Biochemist: A methionine sits on one of this target's helices, with lysines nearby. The target is a WKF domain-containing protein from Delphacidae, possibly just one domain of it.

Its sequence: MKKSKGRKKKSKNNPTNTREDNDDHIKYLEAWKTDKSNWKFEKVKQMRLLTGMFDPKKLPENVFPLFVEYMKNSTGNARKTAVEKATQIIDEMEKWTSLTEEEQEKVTKPDDEKYERARTIIQTLE

The starting minibinder: SDEEEEEEIAILMDLIKESPSDDDEADSFIEAMAAQSTGRIRRKWRRLLREHRRLRREYRARKAQQ

Structure prediction before any mutation:
């Protein structure tokens, strides 16, 4: 029987399911770069970008440089928030790296991919 | 994970406080996130929603005085 159990793909509690049944936030970002006449600021798209900026499932690697460029051309609180969160990730990794080997066994290492994105955000936007 | 979602909510809390607007779509987005969550995380999403609605009312009141 091919899918009586697997068919419940949407678990009732899927924390990565952000109601983004589509890639509209990615299209919003692409339009900012390539289709200015049809582009306008949309708060919901910005919220989706900021909450997903460290997660490659929400903001793919091939799109992340465009997000950084978008934020670089933005002013105000969203850019500041991105830098602040990136700084927190870098601080967490530096603390983990400074631990003894014994202590490291007790503390979860921060995600390497999130760390690389945080470094890029700091290097470009700070 | 619950830790990641808590961080997302904290990011959004900062955003809505620093960028006041009368944005109904943002309320709808936060409502949808709350509906997909349970327990402590759902309560945090609902708190974010209440704060955004309060900020929208304050924004509208300030605009009405202009």
């Amino acid at each position: 029987m091919k899918k009586s159990k697997g068919r419940k793909k949407k678990s009732k509690n899927n924390p990565t399911n952000t109601r983004e049944d589509n890639d509209d936030h990615i299209k919003y970002l692409e339009a900012w770069k390539t289709d200015k006449s049809n582009w306008k600021f949309e708060k919901v798209k910005q919220m989706r970008l900021l909450t997903g900026m460290f997660d490659p499932k929400k903001l793919p690697e091939n799109v992340f440089p465009l997000f950084v460029e978008y934020m670089k051309n933005s002013t105000g609180n969203a850019r500041k928030t991105a830098v602040e969160k990136a700084t927190q990730i870098i601080d967490e990794m530096e603390k983990w790296t400074s631990l003894t080997e014994e202590e490291q066994e007790k503390v979860t290492k921060p995600d390497d991919e999130k760390y690389e994105r945080a470094r890029t955000i700091i290097q470009t936007l700070e | 994970s619950d830790e990641e979602e808590e961080e997302e909510i904290a990011i959004l809390m900062d955003l809505i406080k620093e960028s006041p607007s009368d944005d109904d779509e943002a309320d709808s987005f936060i409502e949808a996130m709350a509906a997909q969550s349970t327990g402590r995380i759902r309560r945090k999403w609902r708190r974010l929603l209440r704060e955004h609605r309060r900020l929208r009312r304050e924004y509208r009141a300030r605009k009405a005085q202009q």

Structural biologist: The structures are computed, and every verdict on binding is a prediction from a modeled interface rather than a measurement. Each step is compared with the parent, the best design so far.

Biochemist: Binder L12, in helix 1, rests against that methionine, target M47, and against T51. Will L12K let the binder engage the target more strongly?

Structural biologist: No, far less strongly, by prediction. No reliable pose emerges, probably because a charge suits this largely nonpolar patch poorly.

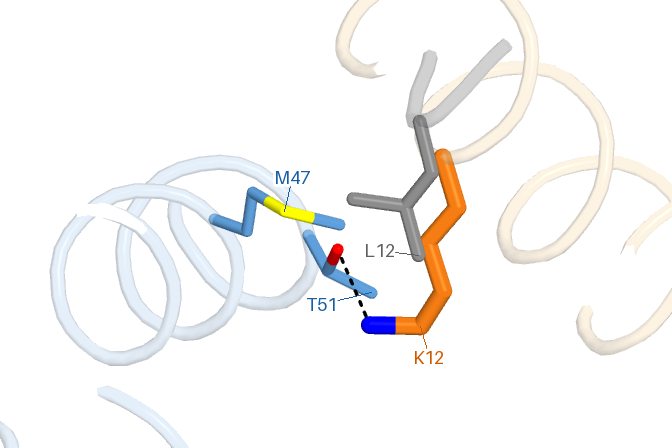
L12K beside target M47 and T51, with the old side chain gray, the new one orange and target residues blue. Each close-up shows one of several predicted models, with close polar atoms joined by dashes; the description keeps to bonds found in a majority of the models.

Biochemist: In the same helix, E7 forms a salt bridge with target K85, and I11 touches target L50 and K85. Is E7L with I11F an improvement?

Structural biologist: No, it's a large predicted step backward, with no dependable placement. The lost charge pair or the bulky ring could be responsible.

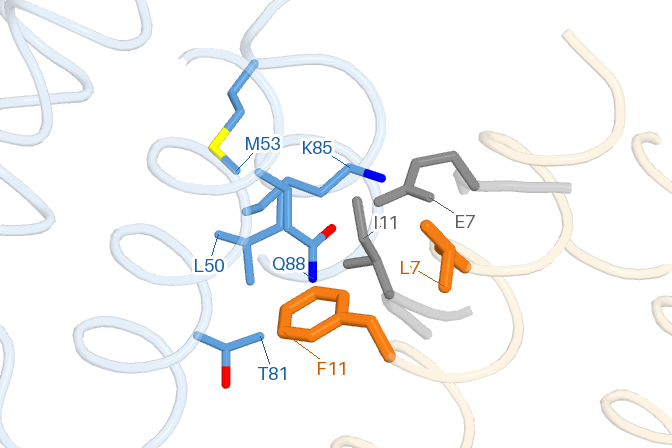
E7L and I11F near target L50, T81 and K85.

Biochemist: The binder's loop residue S19 makes a backbone hydrogen bond to target K43. Does S19E reduce affinity?

Structural biologist: No, it raises predicted affinity and is carried forward. Glutamate keeps that bond and adds hydrogen bonds to the backbone of target N77 and A78. Its reach may outweigh the loss of binder E7's salt bridge.

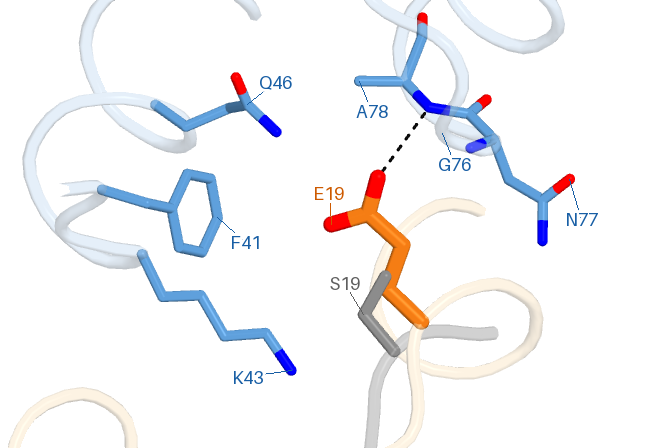
S19E with target K43, N77 and A78.

Biochemist: In binder helix 2, E25 lies near the like-charged target E42, while A32 has no steady partner. Will E25V with A32M strengthen engagement?

Structural biologist: No, the modeled binding is much weaker. Valine touches target V44, methionine finds nothing lasting, and binder F29 leaves target M47. That lost packing may matter, but neither substitution can be singled out.

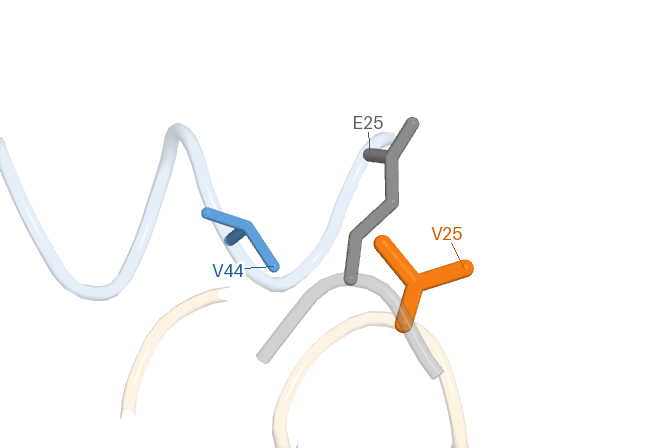
E25V beside target V44.

Biochemist: Is E19F with A32I an improvement? Binder E19 bonds to target K43, N77 and A78, and A32 remains unengaged.

Structural biologist: No, it's a major predicted setback, and the pose is uncertain. Phenylalanine cannot replace glutamate's side-chain hydrogen bonds, though isoleucine may share the blame.

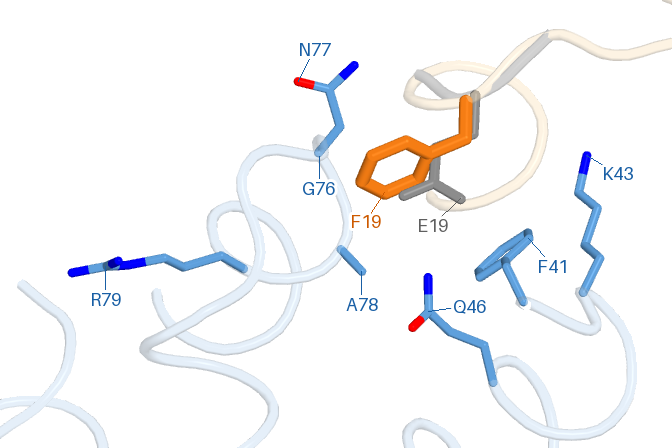
E19F laid onto the earlier design's pose, near target K43, N77 and A78.

Biochemist: E8, in binder helix 1, touches target T51 and pairs with K58. Does E8N, together with A32R at the unengaged position, reduce affinity?

Structural biologist: No, predicted affinity rises, and both join the parent. The binder shifts: N8 hydrogen-bonds to target T51 and meets M47, as does binder I11. Binder E7 regains target K85 as D14 loses it, and R32 has no steady contact. Better packing around the methionine is plausible, though the credit belongs to the pair.

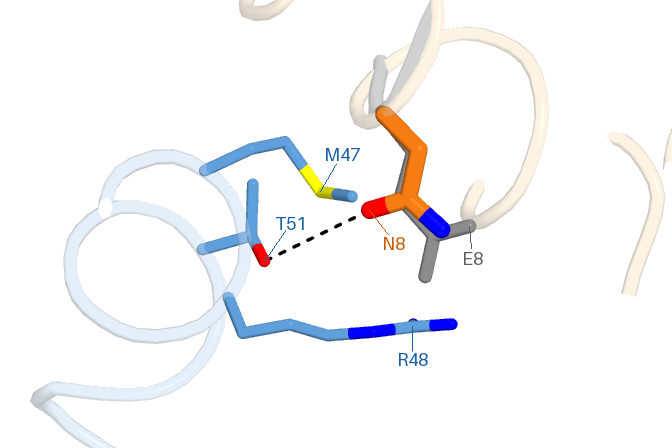
E8N with target M47, R48 and T51, the old binder laid onto the new pose.

Biochemist: Binder I11 now nestles against target M47, L50, T51 and K85. Will I11R give stronger engagement?

Structural biologist: No, far weaker in the prediction, with no trustworthy pose. Arginine presumably brings charge into a greasy patch while repelling K85.

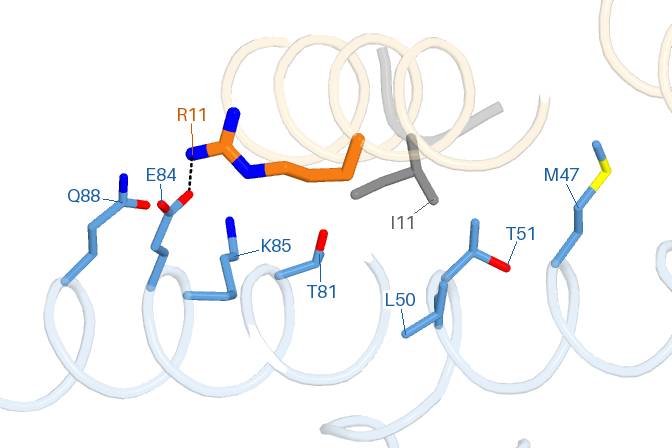
I11R among target M47, L50, T51 and K85.

Biochemist: Binder L12 now lies against target K43 and M47. Is L12S an improvement?

Structural biologist: No, it's a big computed step backward. Serine still touches M47, but the pose moves, binder N8 and I11 leave that methionine, and binder D23 loses its salt bridge to K43. Serine seems too small and polar to replace leucine.

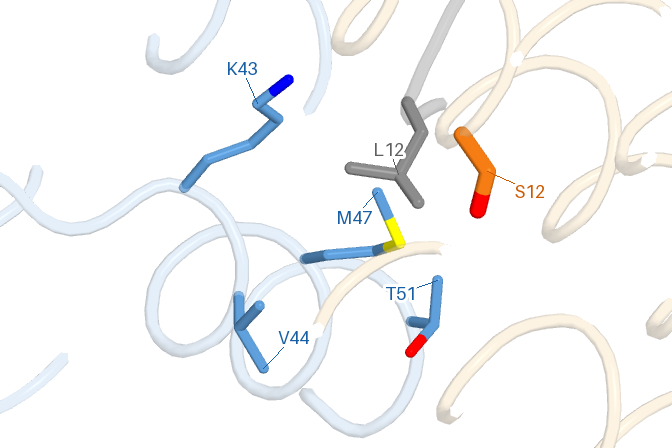
L12S near target K43 and M47.

Biochemist: Does L12W at that same site reduce affinity when combined with E4D? Binder E4, in helix 1, pairs with target K58.

Structural biologist: Yes, it sharply reduces predicted affinity. Tryptophan touches target M47 and R48 and hydrogen-bonds to T51, while D4 pairs with target K114 but approaches the like-charged D55. The binder shifts, and N8 and I11 again lose M47. The ring may displace its neighbors, although D4 could contribute.

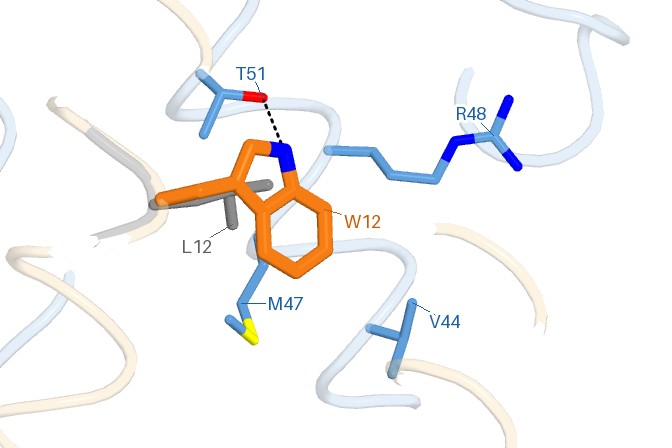
L12W with target M47, R48 and T51, the old binder laid onto the new pose.

Biochemist: Further along helix 1, L15 contacts target K43, Q46 and M47. Will L15E make the binder engage more strongly?

Structural biologist: No, less strongly, the model predicts. Glutamate hydrogen-bonds to Q46 and touches target L50, but the pose shifts and binder positions 8, 11 and 15 all lose M47. The new bond apparently cannot repay that packing.

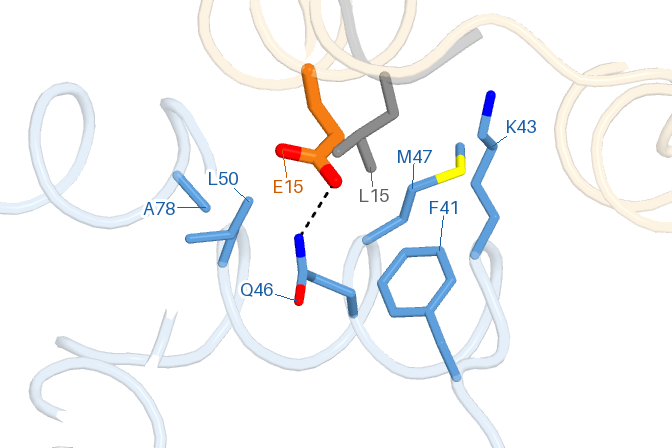
L15E near target Q46, M47 and L50.

Biochemist: Binder L12 touches target K43 and M47, while E25, still near target E42, touches V44 and pairs with K45. Is L12Y with E25F an improvement?

Structural biologist: No, it's a large predicted decline. Tyrosine meets target M47 and T51, and phenylalanine keeps only V44. Binder N8 and I11 slip off M47 as with tryptophan, which points toward position 12 without proving it.

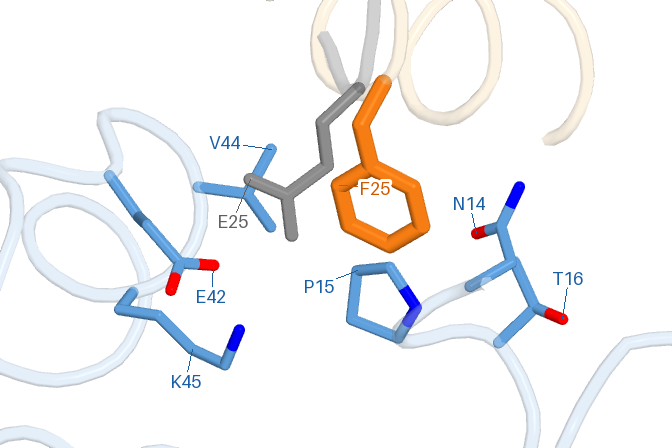
E25F near target E42, V44 and K45.

Biochemist: In binder helix 1, E5 has no regular partner, and N8 touches target M47 and hydrogen-bonds to T51. Does E5D with N8Q reduce affinity?

Structural biologist: No, it raises computed affinity, and this becomes the parent. D5 forms a salt bridge with target R19. The longer Q8 hydrogen-bonds to that arginine and lies against both it and M47. Engaging this target loop may help, but the two contributions aren't separated.

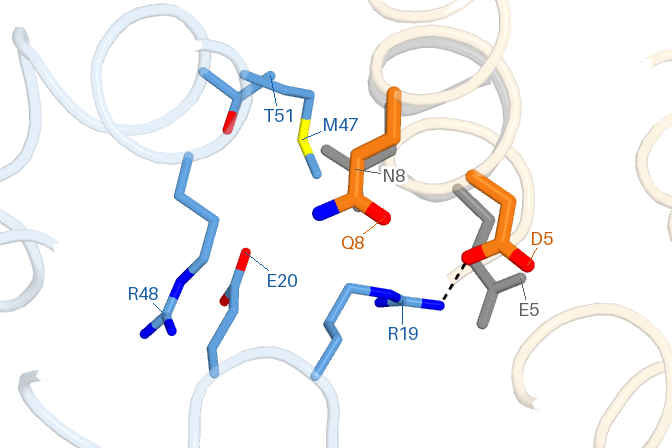
E5D and N8Q with target R19 and M47.

Biochemist: Binder E25 contacts target V44 and K45, and M33, also in helix 2, only grazes target R19. Will E25Y with M33H strengthen engagement?

Structural biologist: No, predicted binding is about as strong, so the parent stays. Tyrosine keeps V44 and histidine has no steady partner. Binder D5 and Q8 lose R19 without evident cost, which casts doubt on that arginine's importance.

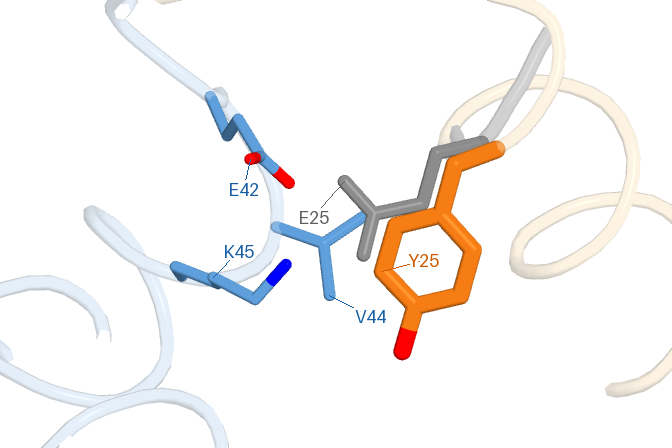
E25Y beside target E42, V44 and K45.

Biochemist: Binder D5 pairs with target R19, and A26, in helix 2, just brushes target V44. Is D5S with A26F an improvement?

Structural biologist: No, it's predicted to be on par, and neither is kept. Binder S5 and Q8 make no lasting contact with R19, while F26 settles against target K43 and binder D24 pairs with target K40. Gains and losses may cancel.

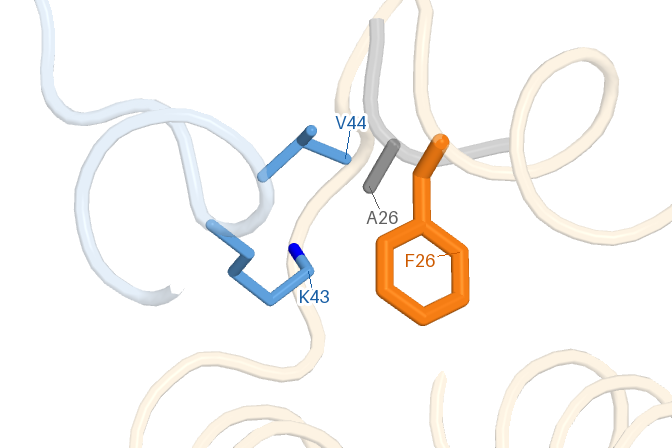
A26F near target K43 and V44.

Biochemist: In the current parent, E19 touches target F41 and keeps its backbone bond to K43, while D27, in helix 2, has no steady contact. Does E19D with D27E reduce affinity?

Structural biologist: No, it leaves predicted affinity essentially as is, and the parent stands. Aspartate preserves both contacts and also leans on K43, while E27 stays free. Either acid seems to fit position 19.

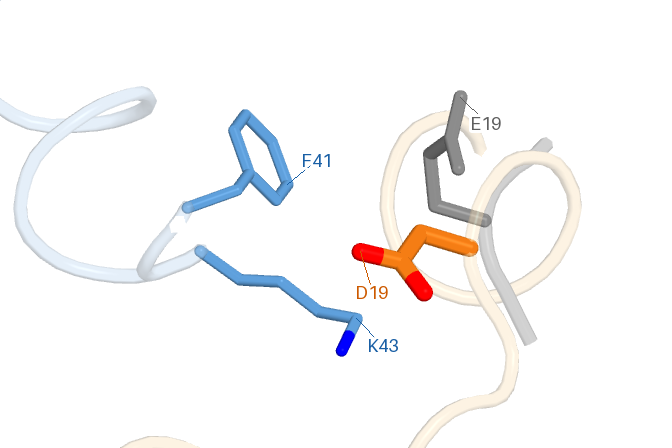
E19D with target F41 and K43.

Biochemist: Binder E4 pairs with target R19 and K58 but sits near the acidic E20, and binder D5 also pairs with R19. Will E4F with D5L give stronger engagement?

Structural biologist: No, about as strong in the prediction, so neither is carried forward. F4 touches target T51, L5 has no regular partner, and binder Q8 releases R19. These salt bridges appear replaceable, perhaps offset by the new packing.

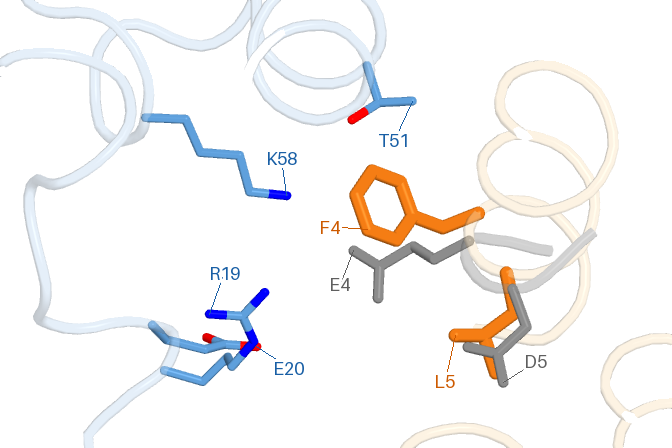
E4F and D5L near target R19, T51 and K58.

Biochemist: Which design comes out best overall?

Structural biologist: The one carrying E5D, E8Q, S19E and A32R. It is predicted to bind far better than the start, with a confidently modeled interface.

Its sequence: SDEEDEEQIAILMDLIKEEPSDDDEADSFIERMAAQSTGRIRRKWRRLLREHRRLRREYRARKAQQ

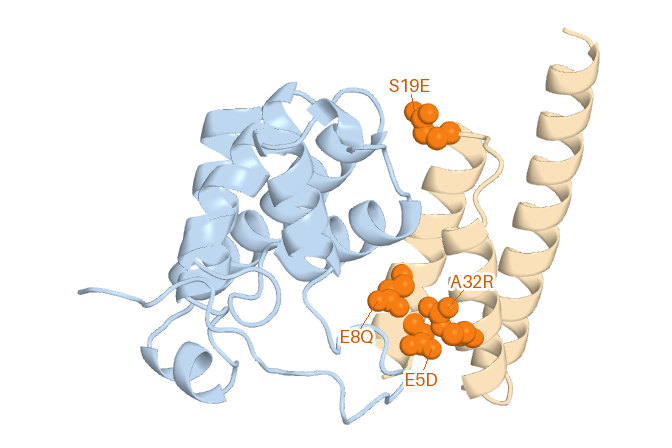
The final complex, with the target pale blue, the binder pale orange and side chains that differ from the start as orange spheres.

Biochemist: So what does this target want from a binder?

Structural biologist: The predictions favor aliphatic side chains around target M47: isoleucine at binder position 11 and leucines at 12 and 15, supported by F29 from helix 2. The better designs have a neutral amide at 8, though it never changes alone. They also have an acid at 19, whose backbone joins binder S21 and D23 in holding target K43. Binder E7 pairs with target K85, while positions 4, 5 and 25 look more tolerant.

The predictions disfavor charge at 11, 12 or 15 and serine at 12. Aromatic rings at 11, 12 or 19 also fare badly, though always alongside a second substitution. Above all, they argue against trading the packing around target M47 for a new polar contact.